User: A tryptophan stands out on a strand of the site on this target, a PX domain-containing protein. The starting design is a 63-residue minibinder.

Target: MATKAKQDKIWFFDVTDPQLHPNGFTIYRVTCKVFMINSPESLTETVVWKRYNDFKQLFKAMFSLHRALHRRDKFPEFAKPKVFGIFEESVIEERRQSALRLLRFISEQPHLSNSNVLRKFLEVVLYF

Starting binder: QLPPRPAGYNKATVKLQPTDADGNRPAEVSIYRDDGTVRTFEGDAAKQSTDELIAEGYRRAFQ

Computed backbone of the complex, before any changes:
């Protein structure tokens, strides 16, 4: 029996509110809003708190998935690792912007936004 | 605008339903602890923004 074609989702991301986590790293508030184009009143908003390493892992996994599907769309650059100055406001802001840019790119690519990689990124993470 | 993240809670969700015939917009707010356990509350997005619903959820789960 044929399944009716699924309607496109609209994804919205924001990365805000950097804070110092008690374990000595910066966490960022990630807001994700998802709704169906044909049912815009049905909305799911997810808020998760993530650190640079979480965004870096997301970047690596999404880059690999994007390349594996022979996509040649330009993939965004991501903030380089740093040894010093990770609490400098400029580094925190660069990482925030990098994460937002990555998430916006993911929102534009259905093969990325529908992936298990994004789903797992939006799950709870235990930090030590 | 929003309060700082409460310690031990790193995820929240709000699921909205369409506005019903009475003008209510049912919302399910879920507050996740870092261990993955969840506290769920019902709200009305016709009365509060999603940010306000999350803040209320944190307040109730924090108690």
């Amino acid at each position: 029996m044929a399944t009716k074609a699924k309607q496109d989702k609209i994804w919205f991301f924001d990365v805000t509110d950097p804070q110092l986590h008690p374990n000595g790293f910066t966490i960022y508030r990630v807001t994700c809003k998802v709704f169906m184009i044909n049912s815009p009143e049905s909305l799911t908003e997810t808020v998760v708190w993530k650190r640079y390493n979480d965004f870096k892992q997301l970047f690596k996994a999404m880059f690999s998935l994007h390349r594996a599907l022979h996509r040649r769309d330009k993939f965004p650059e991501f903030a380089k690792p740093k040894v010093f100055g990770i609490f400098e406001e400029s580094v925190i802001e660069e990482r925030r912007q990098s994460a937002l840019r990555l998430l916006r790119f993911i929102s534009e690519q259905p093969h990325l936004s529908n992936s298990n990689v994004l789903r797992k990124f939006l799950e709870v993470v235990l930090y030590f | 605008q929003l309060p700082p993240r409460p310690a031990g809670y790193n995820k929240a969700t709000v699921k909205l339903q369409p506005t019903d015939a009475d003008g209510n917009r049912p919302a399910e707010v879920s507050i996740y602890r870092d261990d993955g356990t969840v506290r769920t509350f019902e709200g009305d997005a016709a009365k509060q923004s999603t940010d306000e619903l999350i803040a209320e959820g944190y307040r109730r789960a924090f108690q």

How do they fit together?

Reply: Every structure here, and every gain, loss or neutral effect, is a computational estimate, not a measurement. Binder A12, V14 and L16 pair backbone to backbone with target V47, E45 and L43, along the strand leading to that tryptophan, W49. From the binder's helix, T50 hydrogen-bonds to target E45, and D51 forms a salt bridge with target R29. Each mutant is compared with the parent, the best design so far.

User: What's the verdict on K11Q?

Reply: Neutral: predicted binding is about unchanged, so the parent stays. On the binder's first strand, glutamine still rests against target T46 and V48, and reaches E123. Lysine's hydrogen bond to the target L122 backbone goes, and seems dispensable.

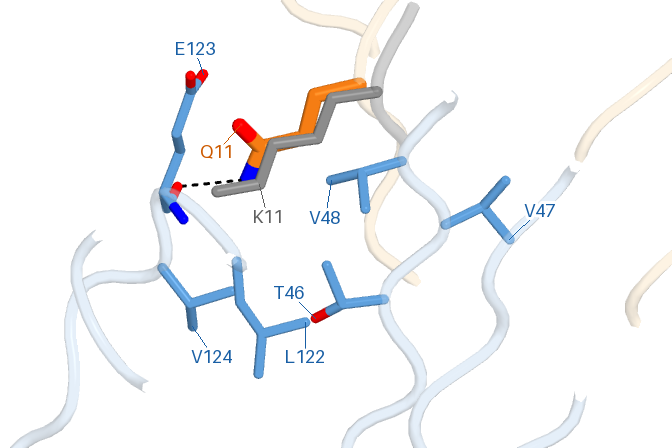
K11Q near target T46, V48, L122 and E123, with the old side chain gray, the new orange and target residues blue. These views use one predicted model apiece and draw its polar contacts as dashes; the discussion ignores those that don't recur across predictions.

User: Up, down or flat: how does T50H affect binding?

Reply: Sharply down in the prediction, so it is dropped. The mutant cannot be placed reliably on the target. Histidine may be too bulky for the spot where threonine nestles against target E45.

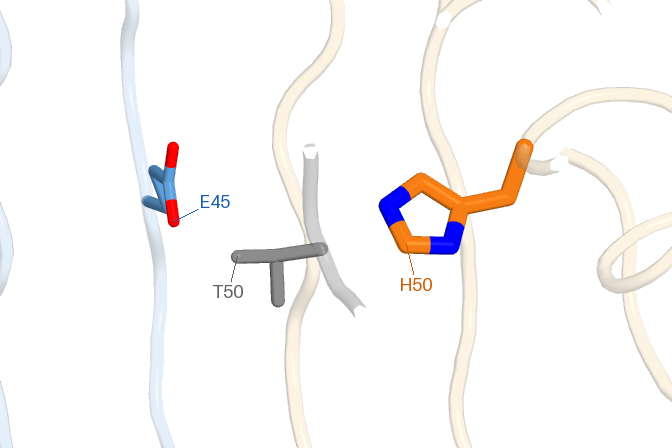
T50H laid onto the parent's pose, beside target E45.

User: If P3L is the only difference from the parent, does binding remain the same?

Reply: No, it is predicted to increase. Proline in this N-terminal loop has no lasting target contact, whereas leucine lies against target R29, plausibly using the nonpolar stretch of that side chain. P3L is carried forward.

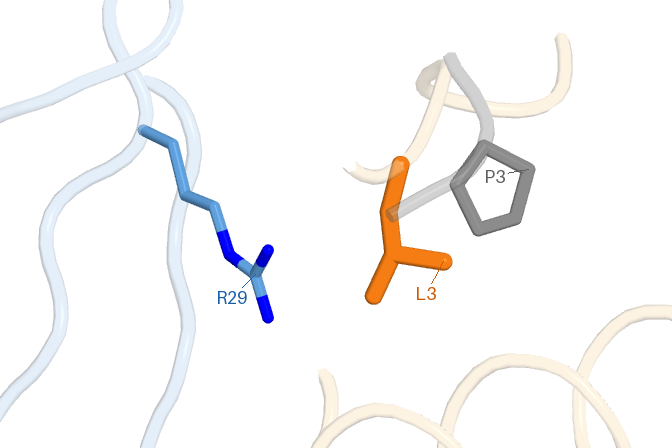
P3L beside target R29.

User: Is binding lower or higher after Y32K with D35L?

Reply: Neither; it is computed to be essentially the same. On the binder's second strand, lysine meets target V124 as tyrosine does, while the new loop leucine only grazes target L126. Elsewhere, binder K11 gains a salt bridge to target E123, but binder N10 loses its backbone pairing with target W49. Neither edit is kept.

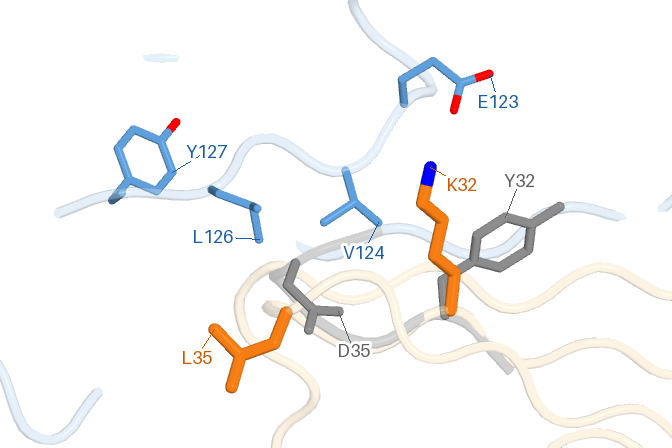
Y32K and D35L near target V124 and L126.

User: Choose one label for P4E: beneficial, detrimental or neutral.

Reply: Beneficial, by prediction, and it joins the parent. The loop proline brushes target Q19, while glutamate has no consistent partner. Binder T50 gains packing against target E45, but the contacts don't clearly explain the improvement.

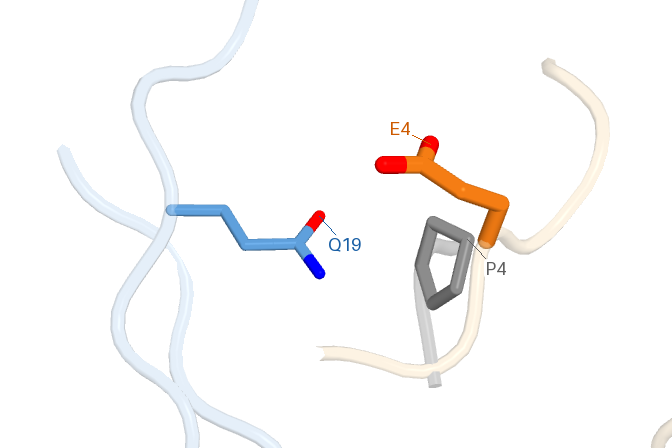
P4E near target Q19.

User: Is the P18A mutant predicted to bind more strongly?

Reply: No, it appears to bind far more weakly, and is discarded. The loop proline sits against target E41, and the mutant has no dependable pose. Proline's rigidity may help position the end of the binder's pairing strand.

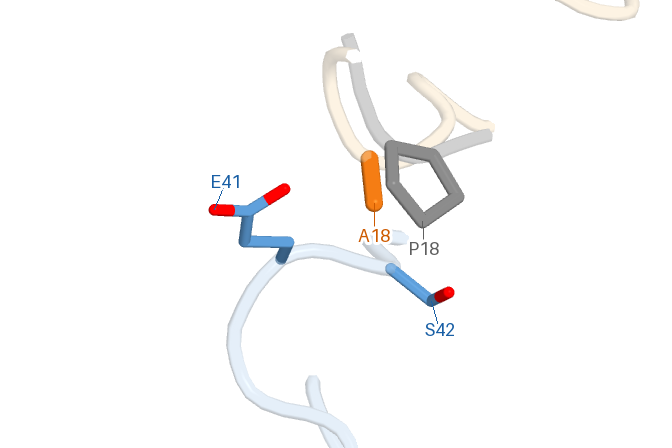
P18A overlaid on the parent's pose, near target E41 and S42.

User: What's the verdict on A12S?

Reply: Unfavorable, with much weaker predicted binding. Alanine pairs with target V47 through its backbone. Serine could in principle do so too, yet no trustworthy pose emerges. Perhaps a hydroxyl is poorly tolerated beside that nonpolar valine. Alanine stays.

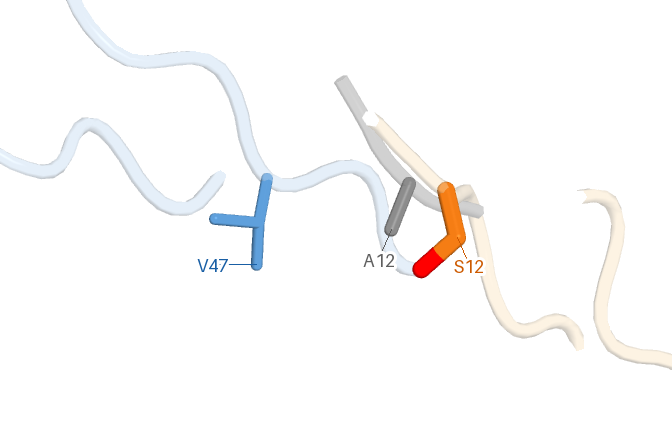
A12S laid onto the parent's pose, beside target V47.

User: Up, down or flat for D34S with T50P?

Reply: Far down, as modelled, so both are dropped. In a binder loop, aspartate's contacts with target V124 and L126 give way to serine's backbone bond with Y127. Proline loses threonine's hydrogen bond to target E45 and may distort the binder's helix. That fits the T50H result, though neither edit is isolated.

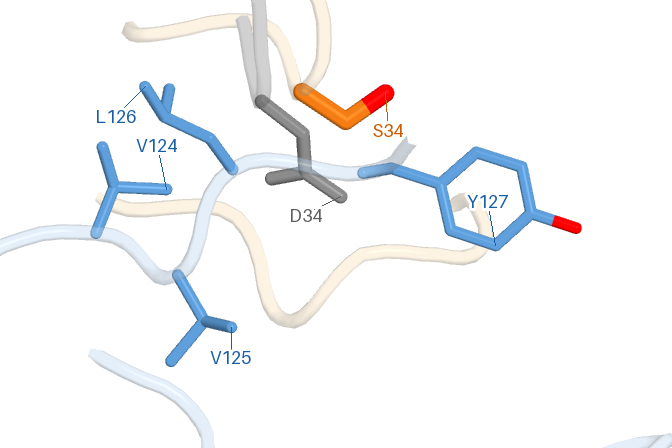
D34S near target V124, L126 and Y127.

User: With E4P and R5Y as the only differences, does binding remain the same?

Reply: No, it is expected to increase, and both are carried forward. Arginine in this loop leans on target W49. Tyrosine also meets target H21 and I27, and its backbone hydrogen-bonds to Q19. The restored proline lightly touches target Q19 and W49. An aromatic ring plausibly suits this patch, but the gain belongs to the pair.

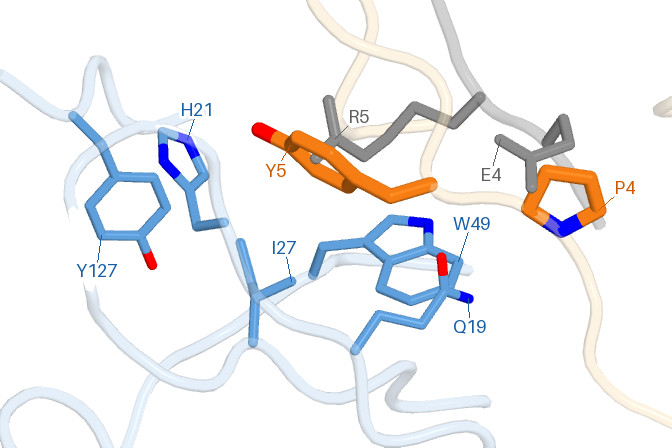
R5Y and E4P near target Q19, H21, I27 and W49.

User: Is binding lower or higher after L16E with I54T?

Reply: Much lower, by prediction, and the parent stays. The strand leucine pairs with target L43, and the helix isoleucine skims target E45 and V47. The mutant's placement is uncertain. Added polarity near these nonpolar target side chains may be costly, but either edit could be responsible.

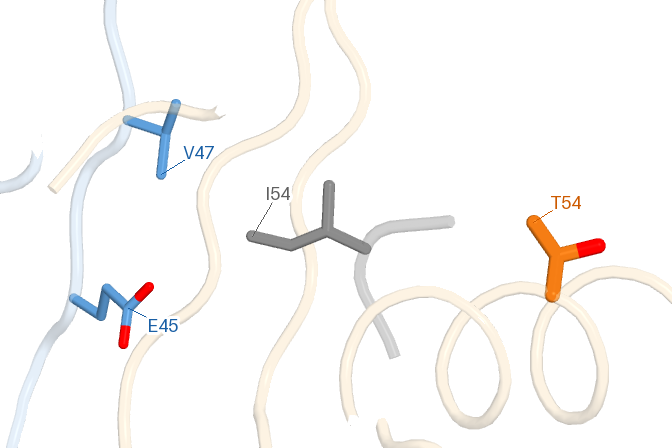
I54T overlaid on the parent's pose, near target E45 and V47.

User: Is Y5M beneficial, detrimental or neutral?

Reply: Detrimental in the prediction, so tyrosine stays. Methionine still reaches target I27 and W49 but loses H21 and the bond to Q19. A flexible chain seems to cover this surface less well than a flat ring.

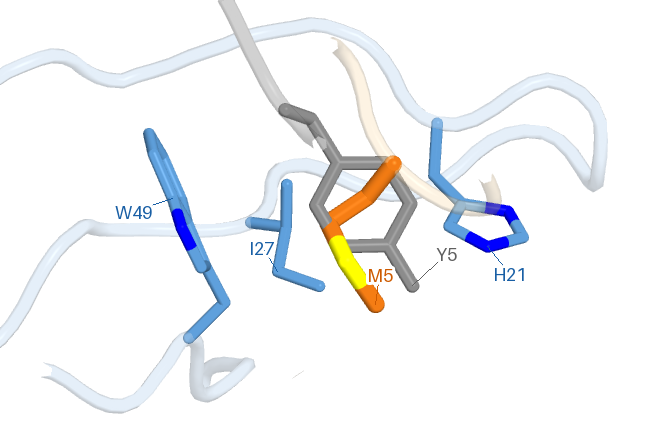
Y5M near target H21, I27 and W49, with the parent laid onto the new pose.

User: Is the Y5K mutant predicted to bind more strongly?

Reply: No, it appears far weaker, and is rejected. Lysine keeps the backbone bond to target Q19 and contact with I27 and W49, but misses H21. That bond is evidently not enough, and placing a charge here may compound the loss of the ring.

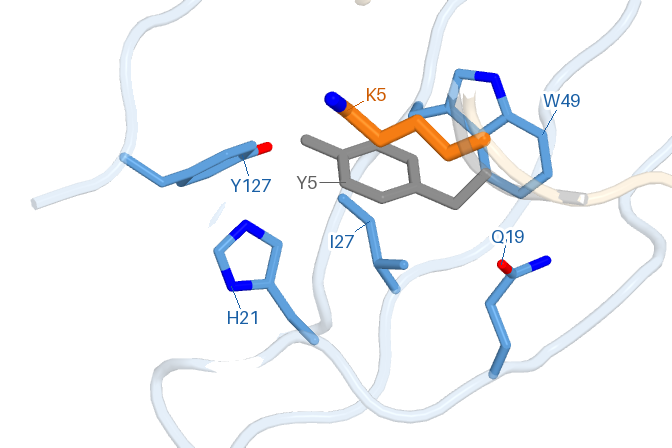
Y5K near target Q19, H21, I27 and W49.

User: What's the verdict on R25F?

Reply: Unfavorable, with weaker computed binding, so it is not kept. The loop arginine donates a hydrogen bond to the target E41 backbone. Phenylalanine's side chain cannot, and finds no stable partner. That may explain the loss, although the binder's N-terminal contacts also shift.

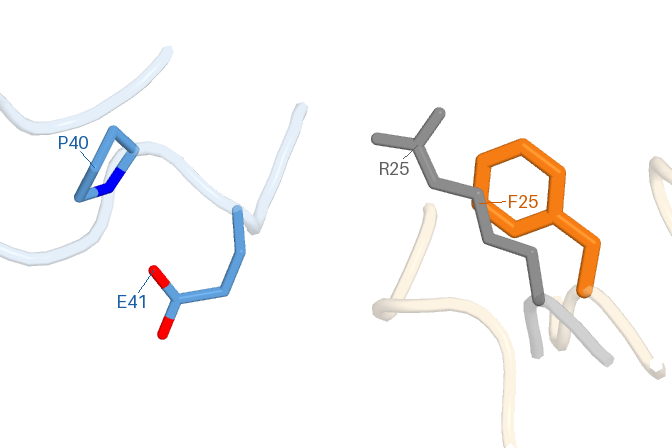
R25F near target P40 and E41.

User: Up, down or flat for Y5K with K11R?

Reply: Steeply down, as predicted, leaving the parent in place. Binder K5 lacks tyrosine's contacts with target H21 and Q19, while binder R11 preserves the bond to the target L122 backbone. Y5K alone already gives a large loss, so this says little about K11R.

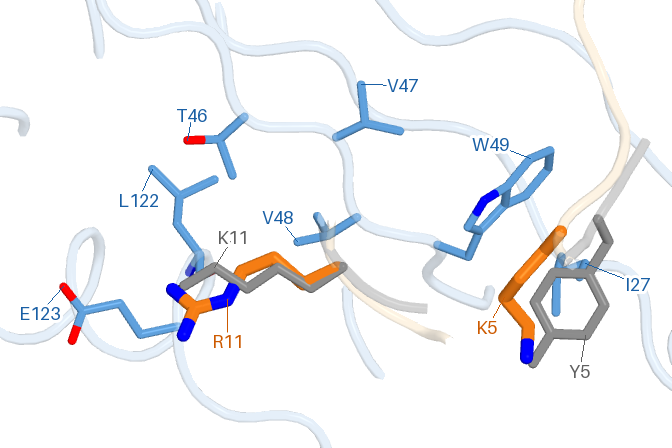
K11R and Y5K near target I27, V48, W49 and L122.

User: If V14Y is the only difference, does binding remain the same?

Reply: No, it is predicted to fall greatly, so valine stays. It sits midway along the pairing strand, backbone-bonded to target E45. The mutant yields no reliable arrangement, so crowding by the larger ring is only an inference.

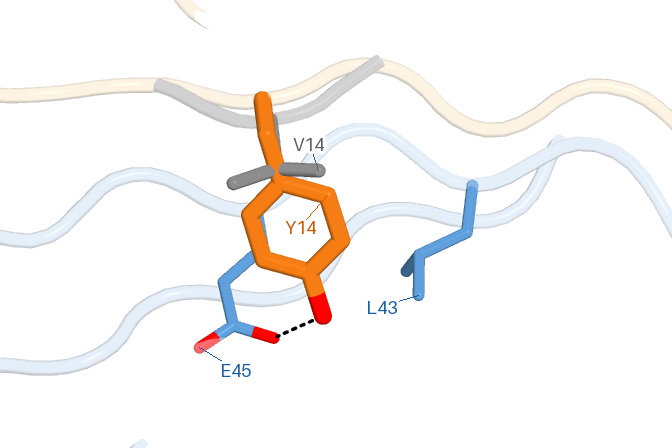
V14Y laid onto the parent's pose, near target L43 and E45.

User: Is binding lower or higher after L2I with R25K?

Reply: Neither; the estimate is essentially the same, and the parent stays. Near the binder's N-terminus, leucine's contact with target D17 gives way to a glancing one with Q19. Lysine keeps the bond to the target E41 backbone and adds a salt bridge to that residue. Alongside R25F, this suggests binder position 25 prefers a positively charged hydrogen-bond donor.

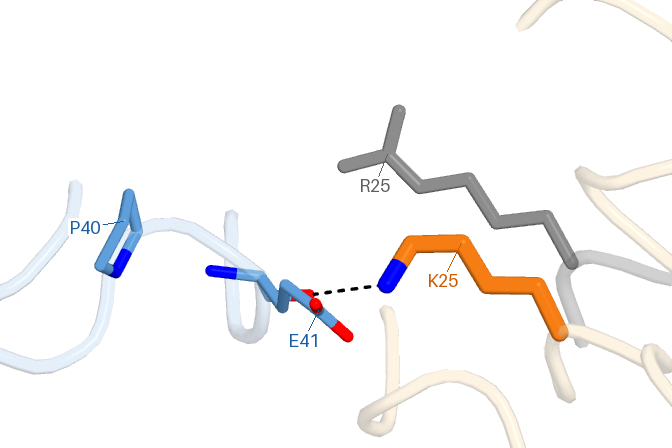
R25K near target P40 and E41.

User: Choose a label for D34W with G57A: beneficial, detrimental or neutral.

Reply: Beneficial, as computed, and both are kept. The loop aspartate only skirts target V124, V125 and L126, whereas tryptophan settles against L126. Binder position 57 makes no lasting contact either way, though alanine may steady the helix. Binder L3 also shifts from target Q19 and R29 to H21 and P22. Neither edit can take sole credit.

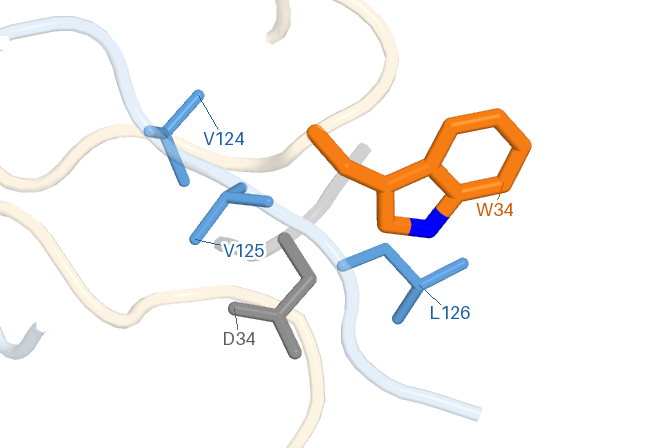
D34W near target V124, V125 and L126.

User: Is the Q17Y mutant predicted to bind more strongly?

Reply: No, it appears comparable, and is not adopted. On the binder's first strand, glutamine just grazes target E41 and S42, and tyrosine grazes E41 alone. This side chain seems peripheral.

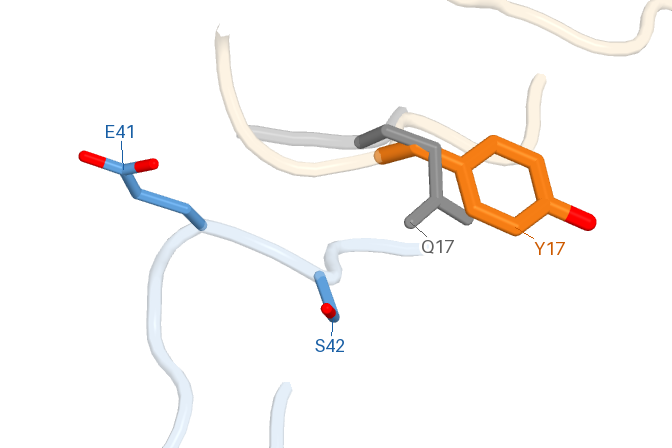
Q17Y near target E41 and S42.

User: Which design comes out best overall?

Reply: The one carrying P3L, R5Y, D34W and G57A, with position 4 back to proline. It is predicted to bind far better than the start, with a confidently modelled interface.

Final binder: QLLPYPAGYNKATVKLQPTDADGNRPAEVSIYRWDGTVRTFEGDAAKQSTDELIAEAYRRAFQ

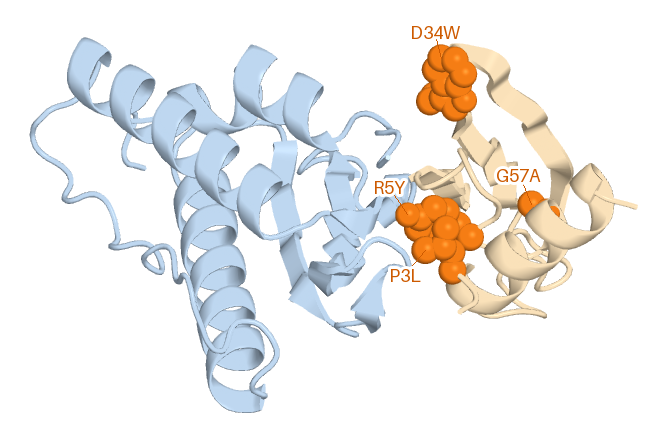
The final complex, target pale blue and binder pale orange, with side chains that differ from the start as orange spheres.

User: What does this target want from a binder?

Reply: The predictions favor a strand paired with target L43 to V47, with small A12, compact V14, nonpolar L16 and then rigid P18 on the binder. They favor binder T50 against target E45, and arginine or probably lysine at binder position 25 for the target E41 backbone.

Around that core, they favor nonpolar and aromatic loop residues: binder L3 by target H21 and P22, binder Y5 on target W49 (its only steady partner in the final model), and binder W34, introduced together with A57, on target L126. Binder positions 11 and 17 tolerate the single edits tried.

They disfavor serine at binder position 12, tyrosine at 14, alanine at 18, histidine at 50, phenylalanine at 25, and methionine or especially lysine at 5, as well as the pairs L16E with I54T and D34S with T50P.